# Substitutions in an antibody Fv designed against Pfl01_4965

Target, UPF0250 protein Pfl01_4965 from Pseudomonas fluorescens (residues unprefixed): MTDTEVKAPKIEFPQVDYPVKVISDTGVGNKDKIIDIVKKHARINDERVDERQSSNGKYTTIQLHIVATDQDQLYNINSELRATGFVHMVL

Starting Fv (heavy chain H:, light chain L:, each numbered sequentially): VH: QVQLVQSGAEVKKPGASVKVSCKASGYTFTDSTIHWVRQAPGQGLEWVGWILPSIDLTFYAQKFRGRVTMTRDTSISTAYMELSRLRSDDTAVYYCARYNILLVGSVLLLDPWGRGTLVTVSS VL: QAVLTQPPSVSGAPGQRVTISCTGSSSLIGGIFRVHWYQQLPGTAPKLLIYENNNRPSGVPDRFSGSKSGTSASLAITGLQAEDEADYYCQSYDWDDDAVVFGGGTQLTVL

All structures and binding outcomes were computed predictions, and experiments might show otherwise.

## H:Tyr99 to Val, H:Leu102 to Ile

In CDR-H3, H:Tyr99 had touched the target's Leu91, and H:Leu102 its Val6 and Pro9. Predicted engagement intensified slightly, and this variant became the baseline. H:Val99 made no steady contact, H:Ile102 lay along Val6, Lys7 and Ala8, and H:Ile101 reached Leu91, perhaps compensating for the missing ring.

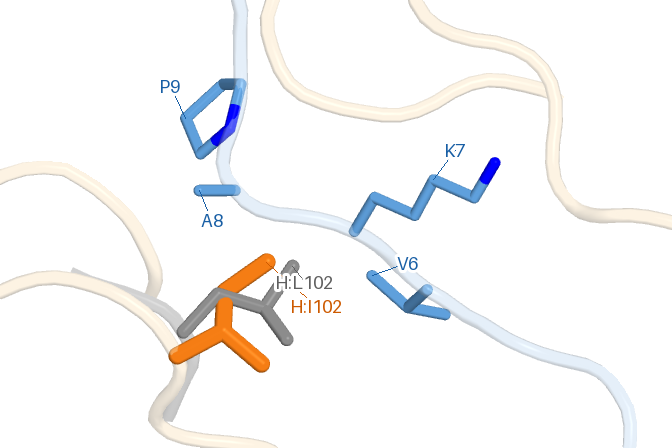
H:Leu102 (gray) to Ile (orange), with target Val6, Lys7, Ala8 and Pro9 in blue. These views use one predicted model apiece and draw its polar contacts as dashes; only those that persist from model to model count as bonds in the text.

## H:Leu57 to Met, H:Val104 to Thr

H:Leu57 (CDR-H2) had contacted Ile23, while H:Val104 (CDR-H3) sat against Val20, Asn78 and Val90. The modelled outcome was a loss of binding. H:Met57 added Tyr59, but H:Thr104 kept only Val20 and its backbone hydrogen bond to Tyr18. A hydroxyl may have suited this largely nonpolar site poorly.

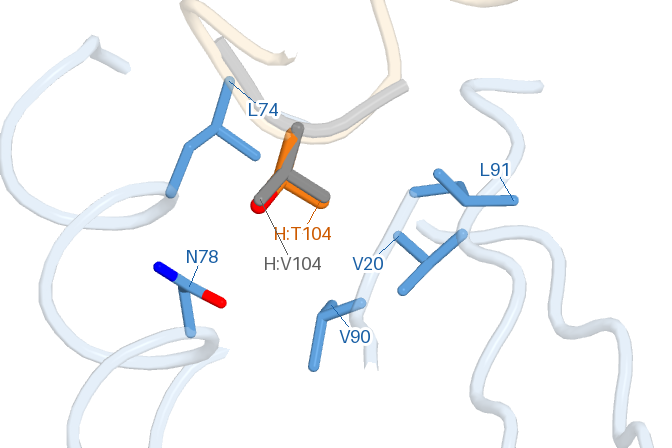
H:Val104 to Thr, with target Val20, Asn78 and Val90.

## H:Ile102 to Leu, H:Leu108 to His, L:Ile32 to Gly

H:Ile102 had spanned Val6 through Ala8, H:Leu108 (CDR-H3) grazed Leu91, and L:Ile32 (CDR-L1) touched Gln15 and Tyr18. The prediction was enhanced binding, making this the baseline. H:Leu102 traded Ala8 for Pro9, H:His108 and L:Gly32 scarcely reached the target, and L:Asp96 gained a salt bridge to Arg48. No single substitution could be credited.

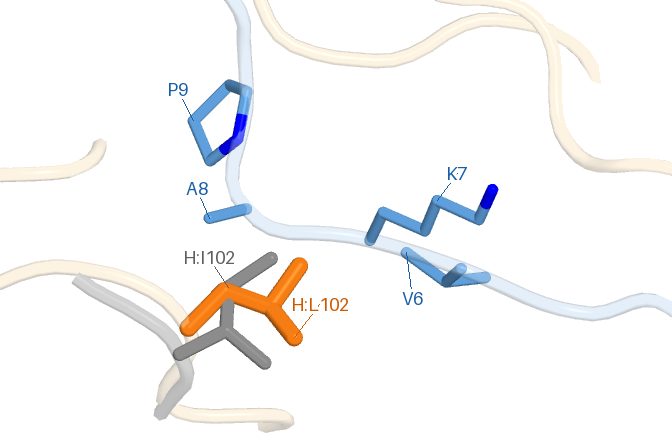
H:Ile102 to Leu, beside target Val6 through Pro9.

## H:Asn100 to Ala, L:Trp95 to Tyr

H:Asn100 (CDR-H3) had brushed Val6, and L:Trp95 (CDR-L3) covered Pro19, Lys21, Gln63 and Leu91. Computed engagement remained steady, and the baseline was kept. H:Ala100 lacked steady contacts, while L:Tyr95 met Pro19, Gln63 and His65, suggesting that a smaller aromatic ring could serve.

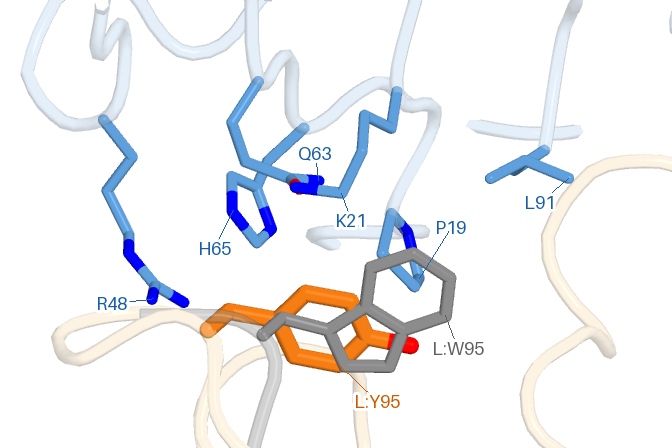
L:Trp95 to Tyr, with target Pro19, Gln63 and His65.

## H:Ile55 to Val, H:Asn100 to Trp, L:Asn55 to Ser

H:Ile55 (CDR-H2) had touched Tyr59 and His88, and H:Asn100 grazed Val6. L:Asn55 (CDR-L2) had contacted Pro9 and hydrogen-bonded to the Lys10 backbone. The predicted outcome was weaker binding. H:Val55 kept both partners and H:Trp100 found none. The shorter L:Ser55 lost the hydrogen bond, a plausible cause.

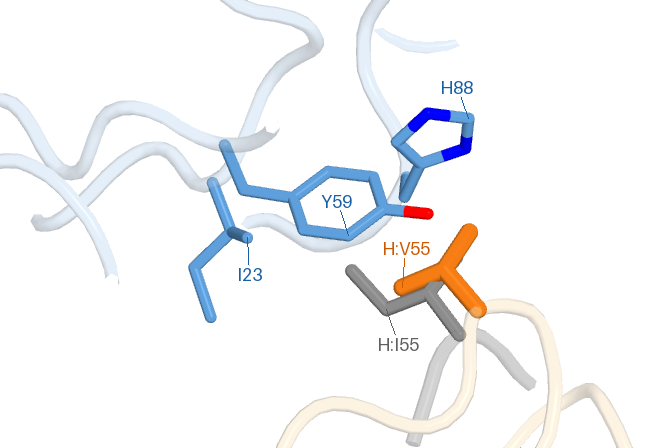
H:Ile55 to Val, near target Ile23, Tyr59 and His88.

## H:Leu52 to Val, L:Asn54 to Gln

H:Leu52 (CDR-H2) had rested on Ile23 and Met89, while L:Asn54 (CDR-L2) skimmed Lys10. The prediction was reduced binding. L:Gln54 stayed peripheral, and H:Val52 hardly reached either hydrophobic partner, so valine was probably too short.

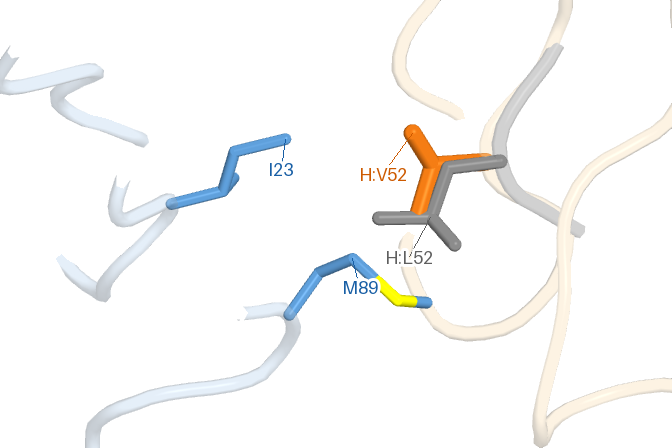
H:Leu52 to Val, with target Ile23 and Met89.

## H:Leu52 to Phe, H:Asn100 to Met

H:Leu52 had bridged Ile23 and Met89, and H:Asn100 brushed Val6. Modelled engagement held steady, leaving the baseline unchanged. H:Met100 had no steady partner. H:Phe52 kept Met89, which H:Trp50 also reached, possibly offsetting the loss of Ile23.

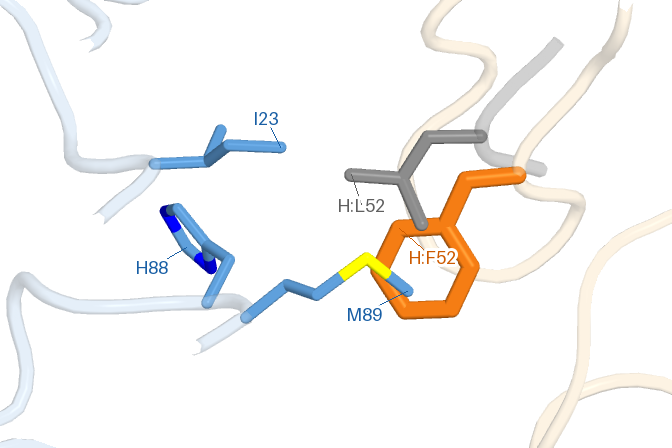
H:Leu52 to Phe, with target Ile23, His88 and Met89.

## H:Leu52 to Tyr, L:Asn55 to Trp, L:Asp98 to Gln

H:Leu52 had touched Ile23 and Met89, and L:Asn55 met Pro9 and Lys10. L:Asp98 (CDR-L3) had formed salt bridges with Lys21 and Arg52. The computed outcome was a large loss of binding. H:Tyr52 and L:Trp55 hydrogen-bonded to the His88 and Lys10 backbones, respectively. Neutral L:Gln98 touched Arg52 and Gln63 but forfeited both salt bridges, a likely contributor.

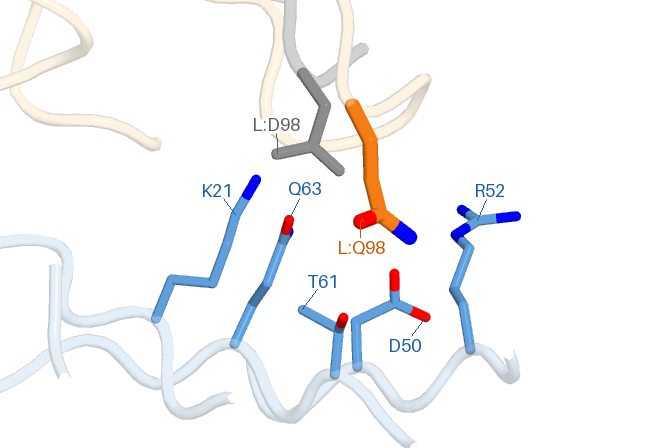
L:Asp98 to Gln, with target Lys21, Arg52 and Gln63.

## L:Tyr51 to Val, L:Ser58 to Lys

Framework residue L:Tyr51 had covered Val6, Lys7 and Pro9. It hydrogen-bonded to the backbone of Lys7, as L:Ser58 (CDR-L2) did to that of Glu5. Predicted engagement faded. L:Val51 retained only Pro9, and a salt bridge from L:Lys58 to Glu5 apparently could not replace the lost packing and hydrogen bonds.

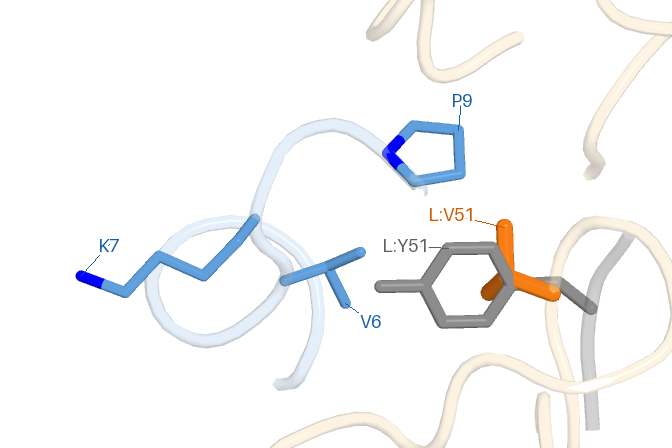
L:Tyr51 to Val, beside target Val6, Lys7 and Pro9.

## H:Leu103 to Trp, H:Gly105 to Ile, L:Trp95 to His

In CDR-H3, H:Leu103 had contacted Pro9, Ile11, Gln71 and Leu74, and H:Gly105 shared a backbone hydrogen bond with Leu91. L:Trp95 had covered Pro19, Lys21, Gln63 and Leu91. The modelled outcome was a loss of binding. H:Trp103 left the helical Gln71 and Leu74, H:Ile105 gained packing but lost the hydrogen bond, and L:His95 kept only Pro19. Added bulk may have unseated CDR-H3.

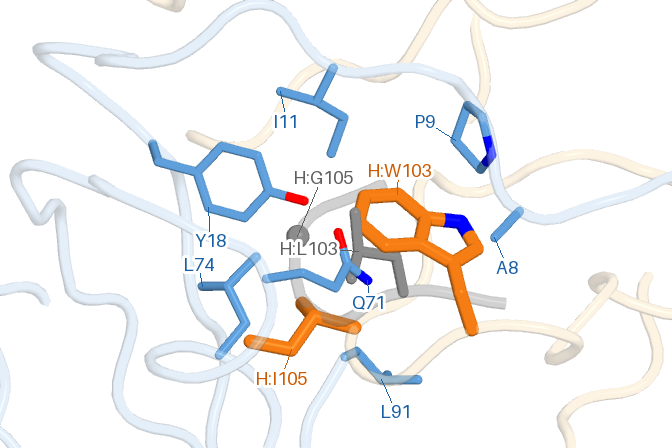
H:Leu103 to Trp and H:Gly105 to Ile, with target Ile11, Tyr18, Leu74 and Leu91.

## H:Leu103 to Tyr, H:Val104 to His

H:Leu103 had lain among Pro9, Ile11, Gln71 and Leu74, and H:Val104 against Val20, Asn78 and Val90. The prediction was reduced binding. H:Tyr103 lost Ile11 and Gln71, while H:His104 hydrogen-bonded to Tyr18 and Leu91 but left Val20 and Val90. Polar rings seemingly fitted less well than compact aliphatic groups.

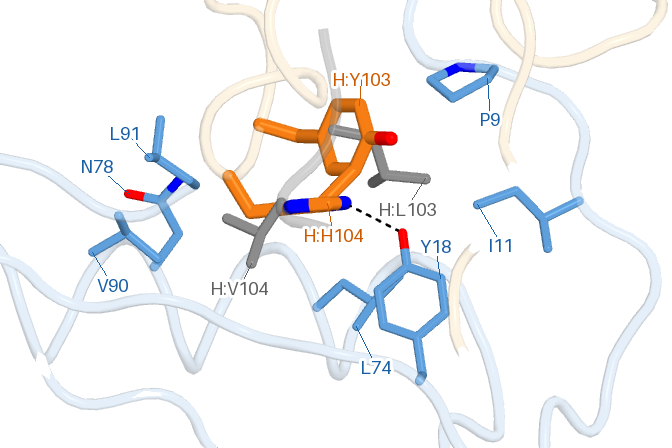
H:Leu103 to Tyr and H:Val104 to His, with target Tyr18, Leu74 and Asn78.

## L:Tyr51 to Leu, L:Asn55 to Ala

Both residues had touched Pro9, and they hydrogen-bonded to the Lys7 and Lys10 backbones, respectively. Computed engagement weakened. Both replacements contacted Ile11 and the Fv shifted on the target, perhaps because nonpolar side chains could not supply those anchoring bonds.

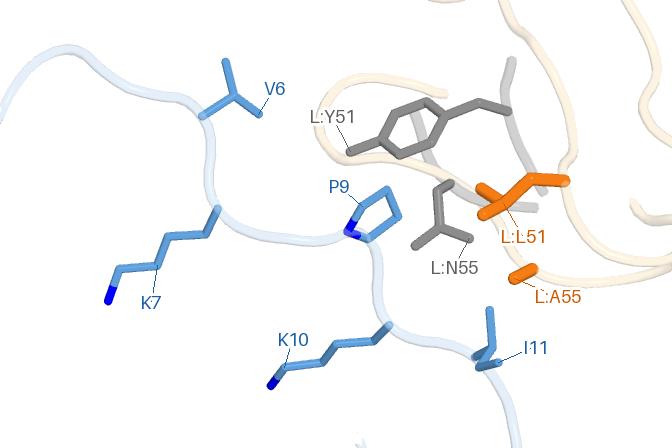
L:Tyr51 to Leu and L:Asn55 to Ala, with target Lys7, Pro9, Lys10 and Ile11.

## H:Ile55 to Phe, H:Val104 to Met

H:Ile55 had met Tyr59 and His88, while H:Val104 touched Val20, Asn78 and Val90. The predicted outcome was weaker binding. Both replacements kept those partners, and H:Met104 added Leu74 and Ile77. These contacts did not explain the decline, although neighbouring H:Leu103 lost Pro9.

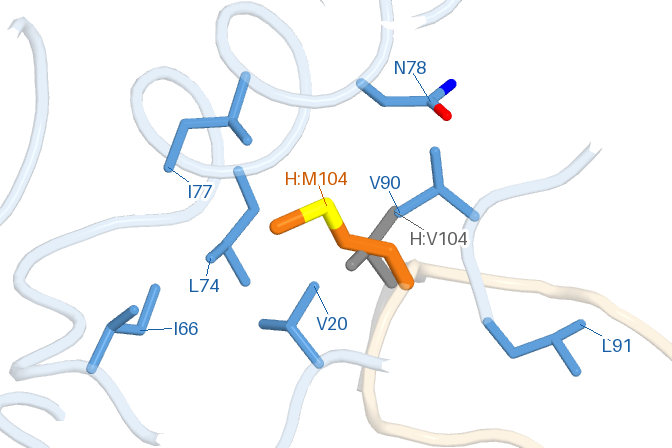
H:Val104 to Met, among target Val20, Leu74, Ile77 and Val90.

## H:Val99 to His, H:Leu109 to Glu

In CDR-H3, H:Val99 had lacked steady contacts and H:Leu109 grazed Val6. The prediction was slightly enhanced binding, and this variant became the baseline. Neither new residue held the target, but H:Asp111 reached Val6 and H:Leu102 traded Pro9 for Ala8, suggesting an indirect effect on loop shape.

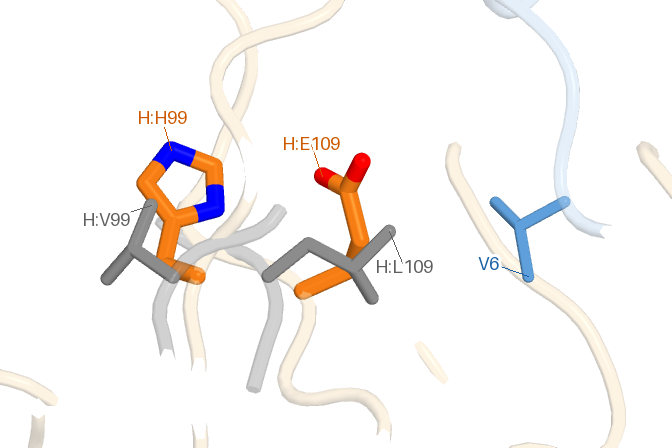
H:Val99 to His and H:Leu109 to Glu, with target Val6.

## H:Asp31 to Leu, H:Ile101 to Tyr

H:Asp31 (CDR-H1) had skimmed Met89, and H:Ile101 (CDR-H3) rested against Met89 and Leu91. Modelled engagement fell sharply. H:Leu31 touched Thr4, H:Tyr101 turned to Asp3, Thr4 and Lys7, and the Fv changed position. Losing hydrophobic packing at the target's C-terminus may have contributed.

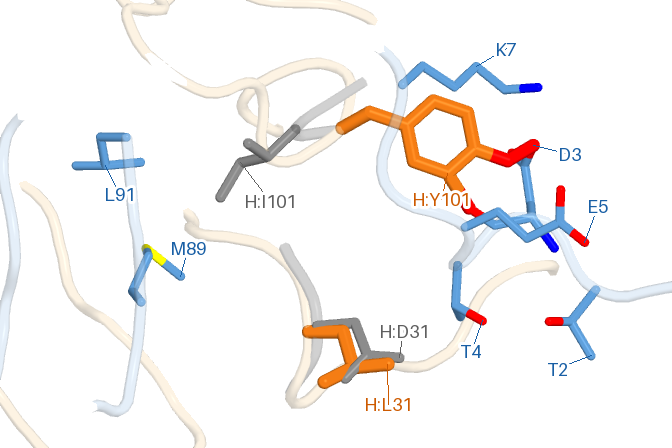
H:Asp31 to Leu and H:Ile101 to Tyr, with target Asp3, Thr4, Met89 and Leu91.

## H:Leu52 to Trp, L:Glu52 to Leu

H:Leu52 had contacted Ile23 and Met89, and L:Glu52 (CDR-L2) touched Pro9. The computed outcome was a loss of binding. H:Trp52 kept only Met89, and L:Leu52 added Ile11. Either may have disturbed a neighbour, since H:Trp50 lost its packing against Leu91 and L:Tyr51 against Lys7.

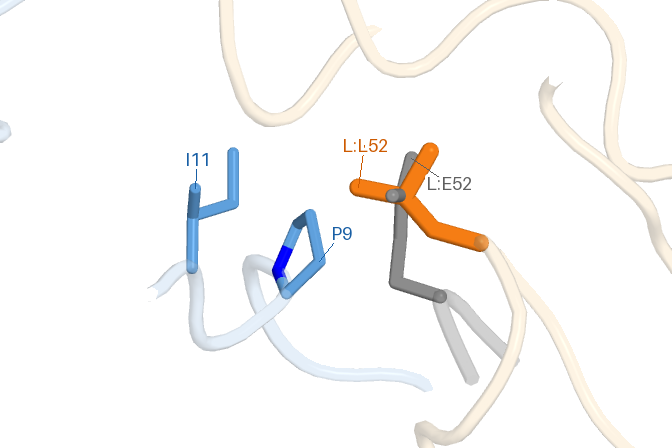
L:Glu52 to Leu, beside target Pro9 and Ile11.

## The final design and what the predictions favored

Best design overall: VH: QVQLVQSGAEVKKPGASVKVSCKASGYTFTDSTIHWVRQAPGQGLEWVGWILPSIDLTFYAQKFRGRVTMTRDTSISTAYMELSRLRSDDTAVYYCARHNILLVGSVHELDPWGRGTLVTVSS VL: QAVLTQPPSVSGAPGQRVTISCTGSSSLIGGGFRVHWYQQLPGTAPKLLIYENNNRPSGVPDRFSGSKSGTSASLAITGLQAEDEADYYCQSYDWDDDAVVFGGGTQLTVL

It carried H:Tyr99 to His, H:Leu108 to His, H:Leu109 to Glu and L:Ile32 to Gly, with H:Leu102 restored. Its interface was confidently modelled, and its predicted binding was far better than at the start.

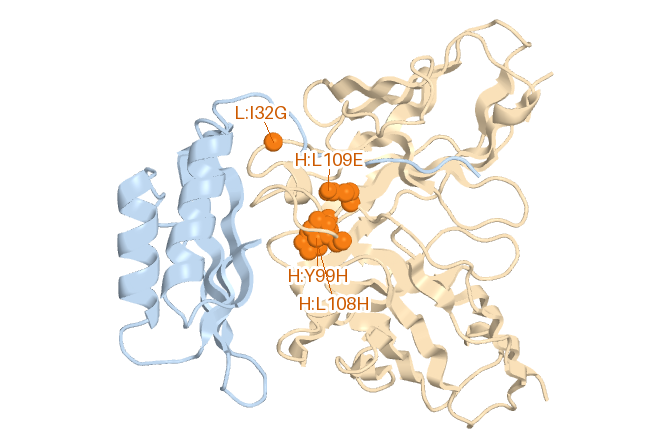
The final complex, with the target pale blue, the Fv pale orange and substituted side chains as orange spheres.

The predictions favored adjusting the periphery while preserving the core, although substitutions always came in groups, so individual preferences remained inferences. The core called for aliphatic side chains: H:Ile101 on Met89 and Leu91, H:Leu102 along Val6 through Ala8, H:Leu103 on Ile11 and Leu74, H:Val104 on Val20 and Val90, and H:Leu52 on Ile23 and Met89. Also favored were hydrogen-bonding side chains at L:Tyr51 and L:Asn55 for the target's N-terminal backbone, an aromatic such as tryptophan or tyrosine at L:95, and a carboxylate at L:Asp98 facing Lys21 and Arg52. The predictions argued against removing those polar anchors, shortening H:Leu52, making H:Val104 polar, or adding bulk at H:Ile101 and H:Leu103 through H:Gly105, even when extra contacts appeared.